Q: The target is an ANTAR domain-containing protein from Streptomyces.

Target sequence: MSAELERLRAENRQLHEAVTSHAVVDQAIGVLVALGRISPTDGFAVLRQVSQHTNIKLSALAECILQHGRGADLPGPVQTELLTALKERFVPTGLFDKSGDAAAWIR

Starting minibinder: MSESLLESFRAWHWIMRLAIKQGLKSKNPRESLEETIRENDAVTAAYIRLIRRSKDLSEEEKEEAIAKIKAMNRSIRELAEELMEEAEEEEEQ

Co-folded model of the target and the binder:
Amino acid sequence: MSAELERLRAENRQLHEAVTSHAVVDQAIGVLVALGRISPTDGFAVLRQVSQHTNIKLSALAECILQHGRGADLPGPVQTELLTALKERFVPTGLFDKSGDAAAWIR
Amino acid sequence: MSESLLESFRAWHWIMRLAIKQGLKSKNPRESLEETIRENDAVTAAYIRLIRRSKDLSEEEKEEAIAKIKAMNRSIRELAEELMEEAEEEEEQ
Repeated sequence: MSAELERLRAENRQLHEAVTSHAVVDQAIGVLVALGRISPTDGFAVLRQVSQHTNIKLSALAECILQHGRGADLPGPVQTELLTALKERFVPTGLFDKSGDAAAWIR
Repeated sequence: MSESLLESFRAWHWIMRLAIKQGLKSKNPRESLEETIRENDAVTAAYIRLIRRSKDLSEEEKEEAIAKIKAMNRSIRELAEELMEEAEEEEEQ
């Protein structure tokens, strides 16, 4: 009974930590959706890609994204990989003529 | 529709701000920032063209959206120049 109670308490702490970590990741996805105008599915894919390329845990990366949404600068490695991941997914503008009348619009 | 196009360009604007900060740390910062400005100019021109061709916007709405997009493009150019100038001053010290 004492050993079973200890096991259940440890499991409860792990479940609570998982829920908290998922909440932070979901919040970071929301920041990416708002700033990057991407789907929630793409937002998670961006986070996963950046996490894999930087070797930063997903929840820690999510905290960086949340702080960035509040105005903080991103760590250099995160910024580099985030830029890459976002540009890869900004395909709609790549379908338009990039050689448009840039000089004409300045007037 | 104008909100969708403008919001899409706001996402591009955020991407360009990230690109400027990355370019300042590259091996050739000036070349990198000039390339970012050219890319932003091309995308800006494409969005302006798309807005001008819209059948869902009044002429007043088109003018307003284009003005906002042009302001965002100018701010990217100004940011790039400001940060490059600051980086060059720090290098001299």

A: All structures and binding effects here are computed predictions that only experiments could confirm.

Q: What does L18→S in the binder's first helix do?

A: It brings a large predicted loss. Leucine rests against target L82, whereas the serine design has no reliable placement. A small polar side chain probably cannot fill this hydrophobic spot.

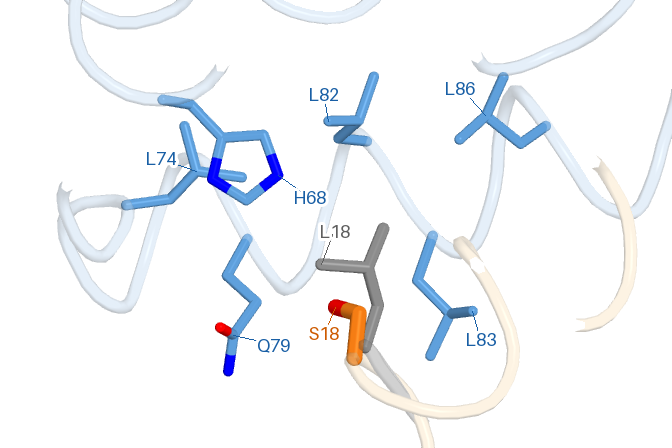
L18→S overlaid on the earlier pose near target L82 and L83, with the old side chain gray, the new one orange and target residues blue. The close-ups each come from a single predicted structure, whose polar contacts are dashed; the description keeps to bonds found in a majority of the models.

Q: And Y47→D, in the second helix?

A: The predicted loss is large. Tyrosine only grazes target F90, yet with aspartate the binding arrangement becomes uncertain. So light a contact does not explain the result.

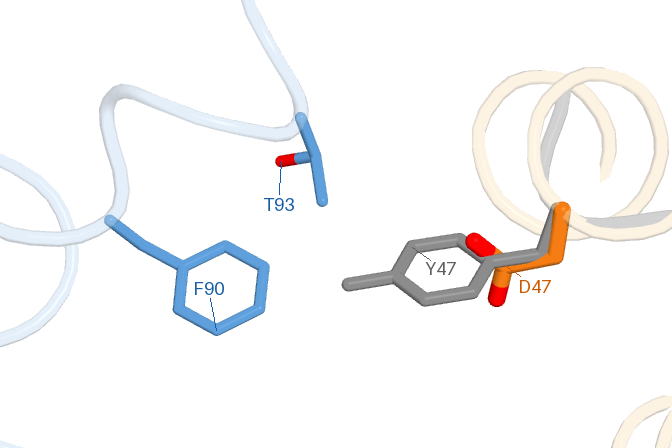
Y47→D overlaid on the earlier pose, beside target F90 and T93.

Q: How does M16→P/A19→G fare?

A: It gives a large predicted loss, with no dependable pose. Binder M16 brushes target K87, and binder A19 sits against target L83. Proline and glycine both tend to destabilize helices, so either could be responsible.

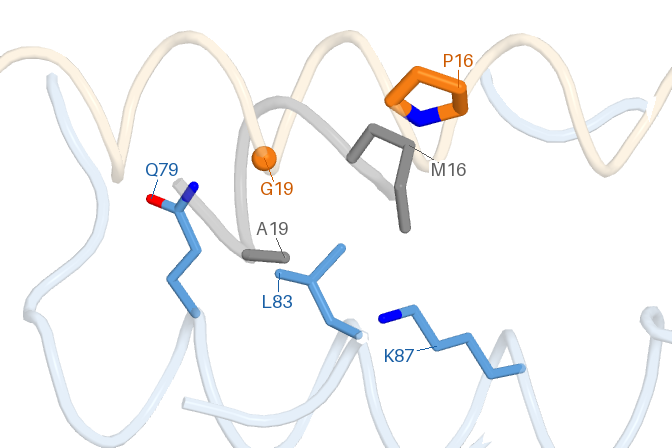
M16→P/A19→G with target Q79, L83 and K87.

Q: What about E39→Q in the second helix?

A: A loss is predicted. Glutamate forms a salt bridge with target K87, and the glutamine design cannot be placed confidently. The two side chains are similar in size, which points to the missing charge.

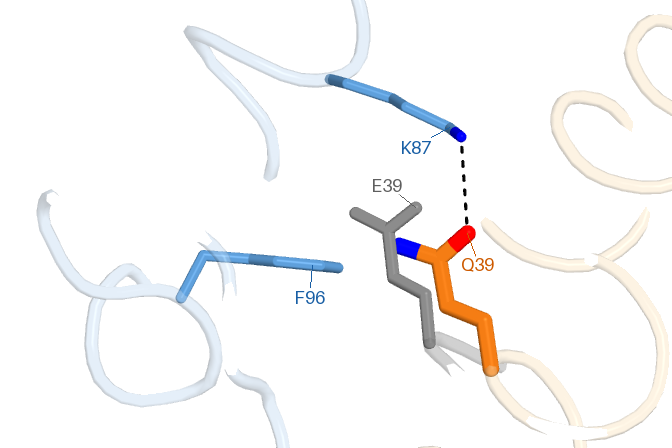
E39→Q with target K87 and F96.

Q: What happens with A11→G in the first helix?

A: A large predicted gain makes this the baseline. Alanine presses against target G36 and R37, while glycine only skims those two, L35 and F90. Binder W12 gains contact with target K87, and binder R10 takes over from E7 in lying against target R37, despite their like charges. Removing the methyl group may let the helix settle better.

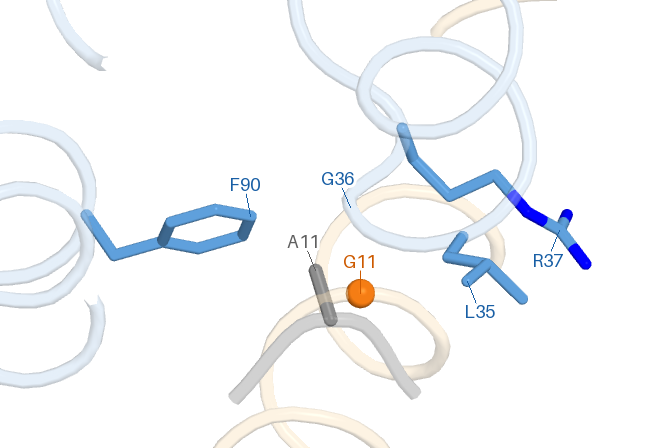
A11→G with target L35, G36, R37 and F90.

Q: On that baseline, what does S8→F/L18→W/D41→L do?

A: It produces a large predicted loss. Binder L18 contacts target L83 and has a backbone hydrogen bond with Q79; tryptophan spreads across target L35, H68, L74, L82 and L83. Binder F8 leans on target F90, and position 41 still meets target I106. But the pose shifts, parting binder W14 from target G36 and L86, and binder I15 from target K87. The added bulk may displace the helix.

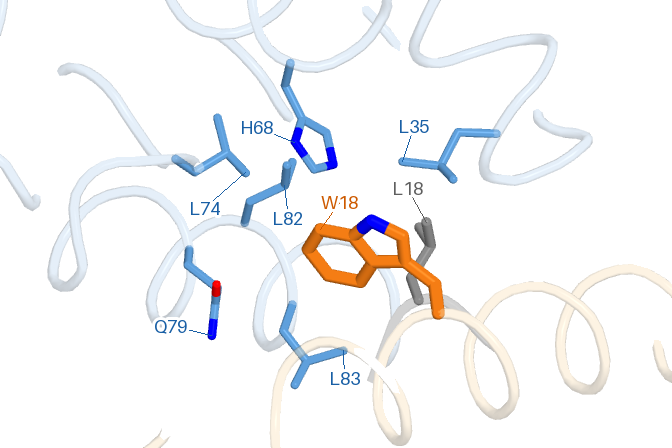
L18→W near target L35, H68, L74 and L82, with the old binder overlaid on the new pose.

Q: And E7→W/S8→V?

A: The pair comes out as a predicted loss. Position 7 trades its salt bridge with target R37 for packing, while valine meets target F90 more fully than serine does. Losing the charge pair may outweigh the new contacts, though neither replacement is isolated.

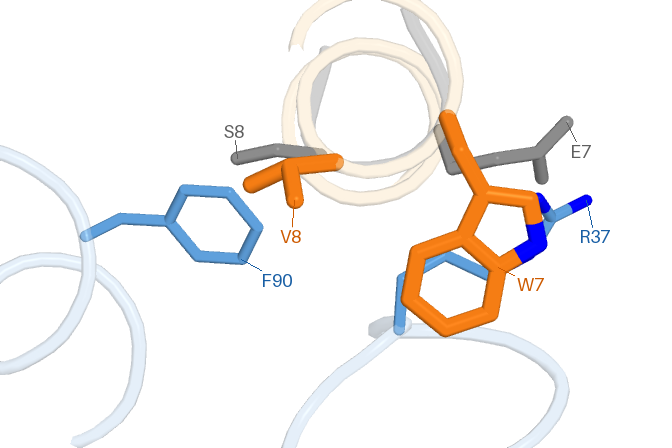
E7→W/S8→V with target R37 and F90.

Q: What comes of W14→Y/V43→K/K68→E?

A: A predicted gain, and all three enter the baseline. Binder W14 lies against target L35, G36 and L86; tyrosine keeps the L35 contact and hydrogen-bonds to target H68. Binder position 43 leaves target F96 to touch T93 and hydrogen-bond to the V91 backbone. Binder position 68, in the third helix, has no lasting target contact either way. The new hydrogen bonds plausibly help, but the credit cannot be divided.

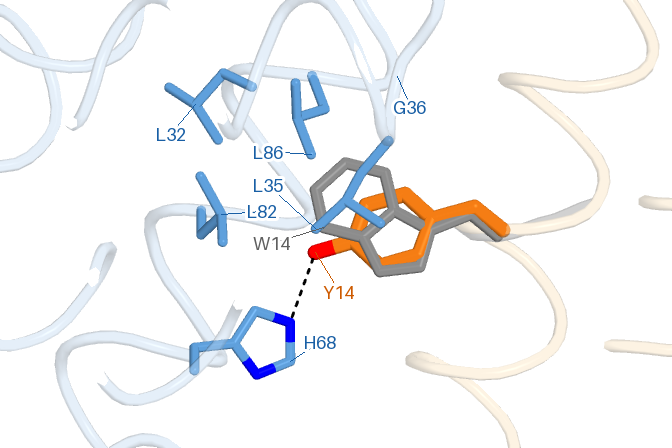
W14→Y with target L35, G36, H68 and L86.

Q: How about E7→D?

A: Predicted binding is essentially unchanged, so E7 stays. In this baseline glutamate lies along target R37; aspartate does too and forms a salt bridge. Either acid seems to suit the arginine.

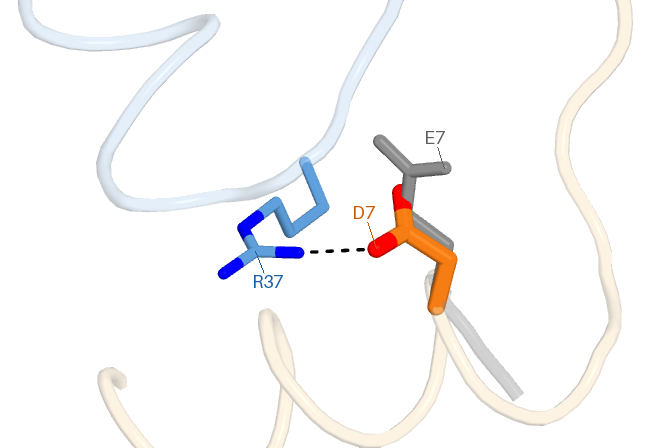
E7→D with target R37.

Q: What does S8→E/W12→A/A46→E give?

A: It gives a predicted loss. Binder position 8 goes from grazing target F90 to hydrogen-bonding with T93. Binder W12 covers target K87 and F90, whereas alanine meets F90 and W105, and binder position 46 loosens against target F96. The pose also shifts. Losing the broad aromatic ring may cost more than the hydrogen bonds return, though the effects are entangled.

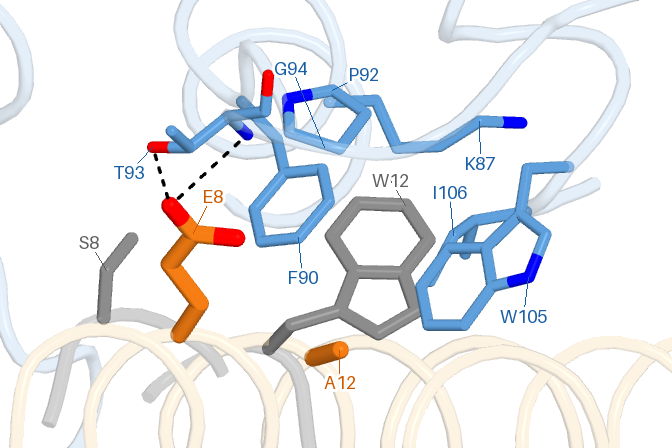
S8→E/W12→A with target K87, F90, T93 and W105.

Q: And R10→I/Q22→E?

A: This design shows a predicted gain and becomes the baseline. Isoleucine keeps the contact with target R37 without placing a positive charge beside it. Glutamate retains glutamine's contact with target L83 and adds hydrogen bonds to target Q79 and T80. In the shifted pose, binder Y14 reaches target L86 and binder L18 reaches target L82. Less repulsion and the new hydrogen bonds could both contribute.

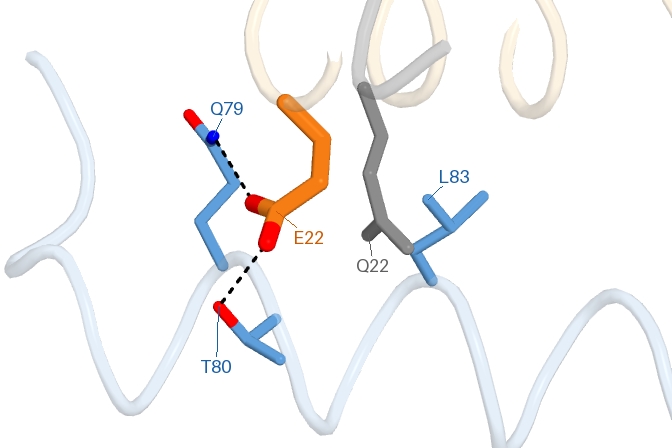
Q22→E with target Q79, T80 and L83.

Q: What is the effect of E39→K?

A: A large loss is predicted, and no trustworthy pose emerges. The salt-bridge partner of target K87 becomes a like charge that probably repels it. Together with the milder loss for neutral glutamine, this suggests the position needs a negative charge.

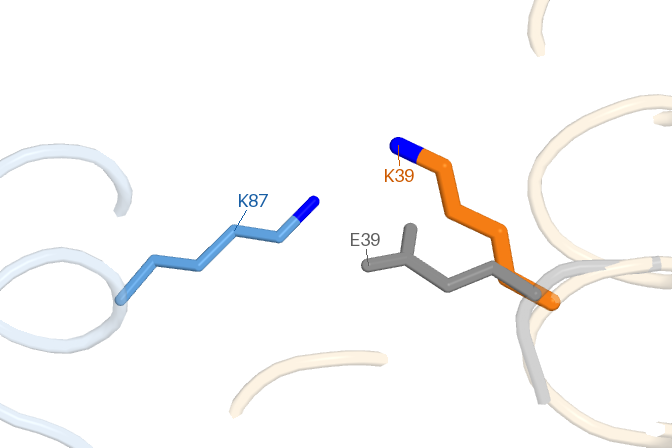
E39→K overlaid on the earlier pose, beside target K87.

Q: How does L5→H/Y47→H turn out?

A: As a large predicted loss. Binder L5 only brushes target T93, while histidine contacts target G94 and L95 and hydrogen-bonds to the G94 backbone. Binder position 47 moves from target P92 to F90 and W105. These contacts offer no clear explanation, but both designs that replace Y47 fare badly, so it may support the binder's own fold.

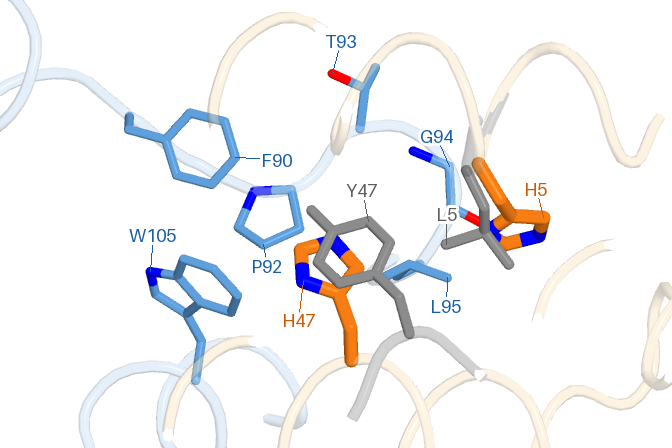
L5→H/Y47→H with target F90, P92, G94, L95 and W105.

Q: What about K43→F?

A: The prediction is about level, and K43 remains. In this baseline lysine only skims target F90 and W105. Phenylalanine sits firmly against both, so extra packing here apparently adds little.

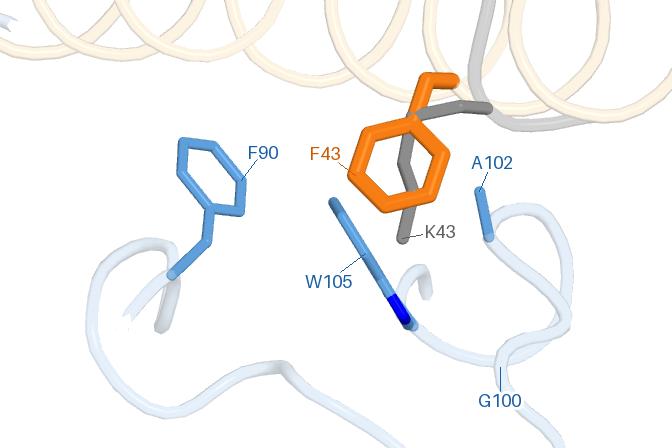
K43→F with target F90 and W105.

Q: And E22→L/K25→N?

A: Together they cause a large predicted loss. Leucine still touches target T80 but cannot make glutamate's hydrogen bonds to Q79 and T80. Binder K25 hydrogen-bonds to target T80 and the G76 backbone, whereas the shorter asparagine holds no contact. This polar network probably anchors the end of the helix.

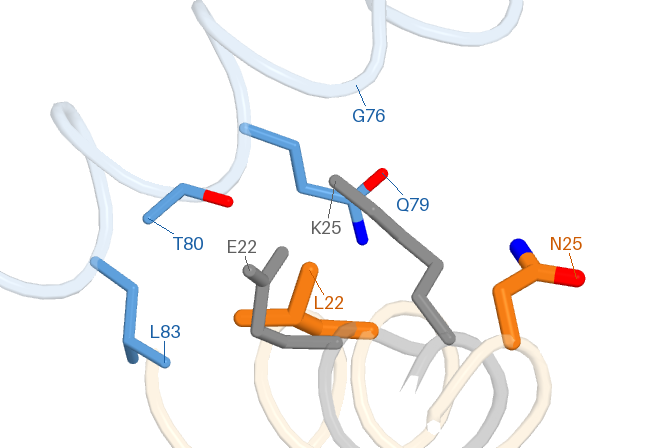
E22→L/K25→N with target G76, Q79, T80 and L83.

Q: What happens with M1→T/I15→D/L50→W?

A: The result is a large predicted loss, with the binder's placement unresolved. In the baseline, binder M1 grazes target G94, binder I15 nestles among target L86, K87 and F90, and binder L50 meets target L95. Burying aspartate in a largely hydrophobic patch is a likely cause, though the bulky tryptophan may contribute.

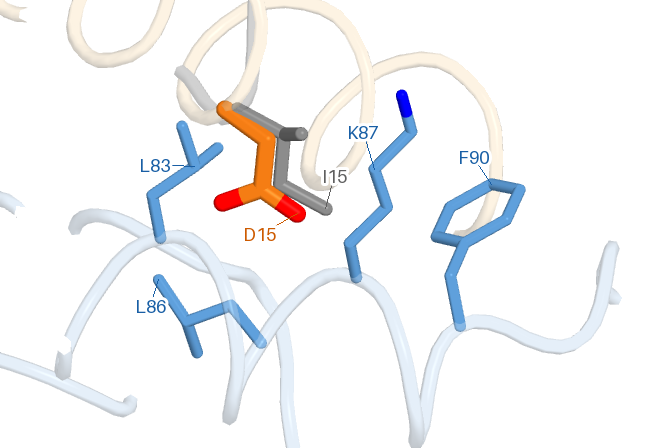
I15→D overlaid on the earlier pose, near target L86, K87 and F90.

Q: Which design is best overall?

A: The one carrying R10→I/A11→G/W14→Y/Q22→E/V43→K/K68→E. It shows a large predicted gain over the start and a confidently modelled interface.

Its sequence: MSESLLESFIGWHYIMRLAIKEGLKSKNPRESLEETIRENDAKTAAYIRLIRRSKDLSEEEKEEAIAEIKAMNRSIRELAEELMEEAEEEEEQ

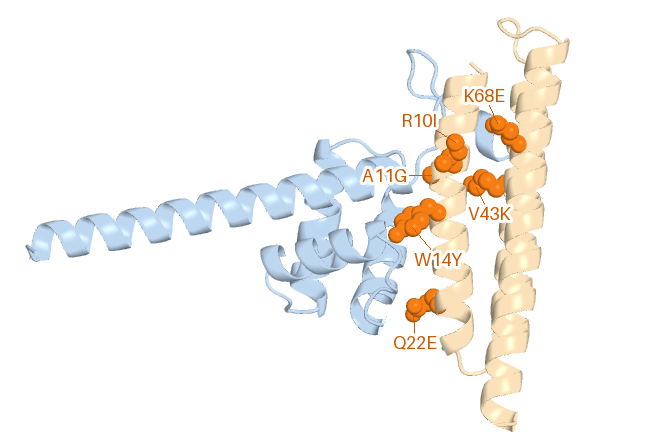
The whole final complex, with the target pale blue, the binder pale orange and side chains that differ from the start as orange spheres.

Q: What does this target want from a binder?

A: The predictions favor a first helix whose hydrophobic W12, I15, L18 and A19 cover target L82, L83, L86 and F90. Glycine at binder position 11, facing target G36 and R37, is the only replacement that gives a predicted gain by itself.

Around that core they favor matched polar groups: an acid at 7 and an uncharged residue at 10 by target R37, tyrosine at 14 for target H68, glutamate at 22 and lysine at 25 around target T80, and glutamate at 39 for target K87. The evidence for positions 10, 14, 22 and 25 comes from combined replacements. Binder Y47 is also worth keeping.

They disfavor polar residues in the hydrophobic patch, proline within the first helix, and removing or reversing the charge at binder position 39. Bulkier side chains also call for caution, since added contacts often come with no predicted gain.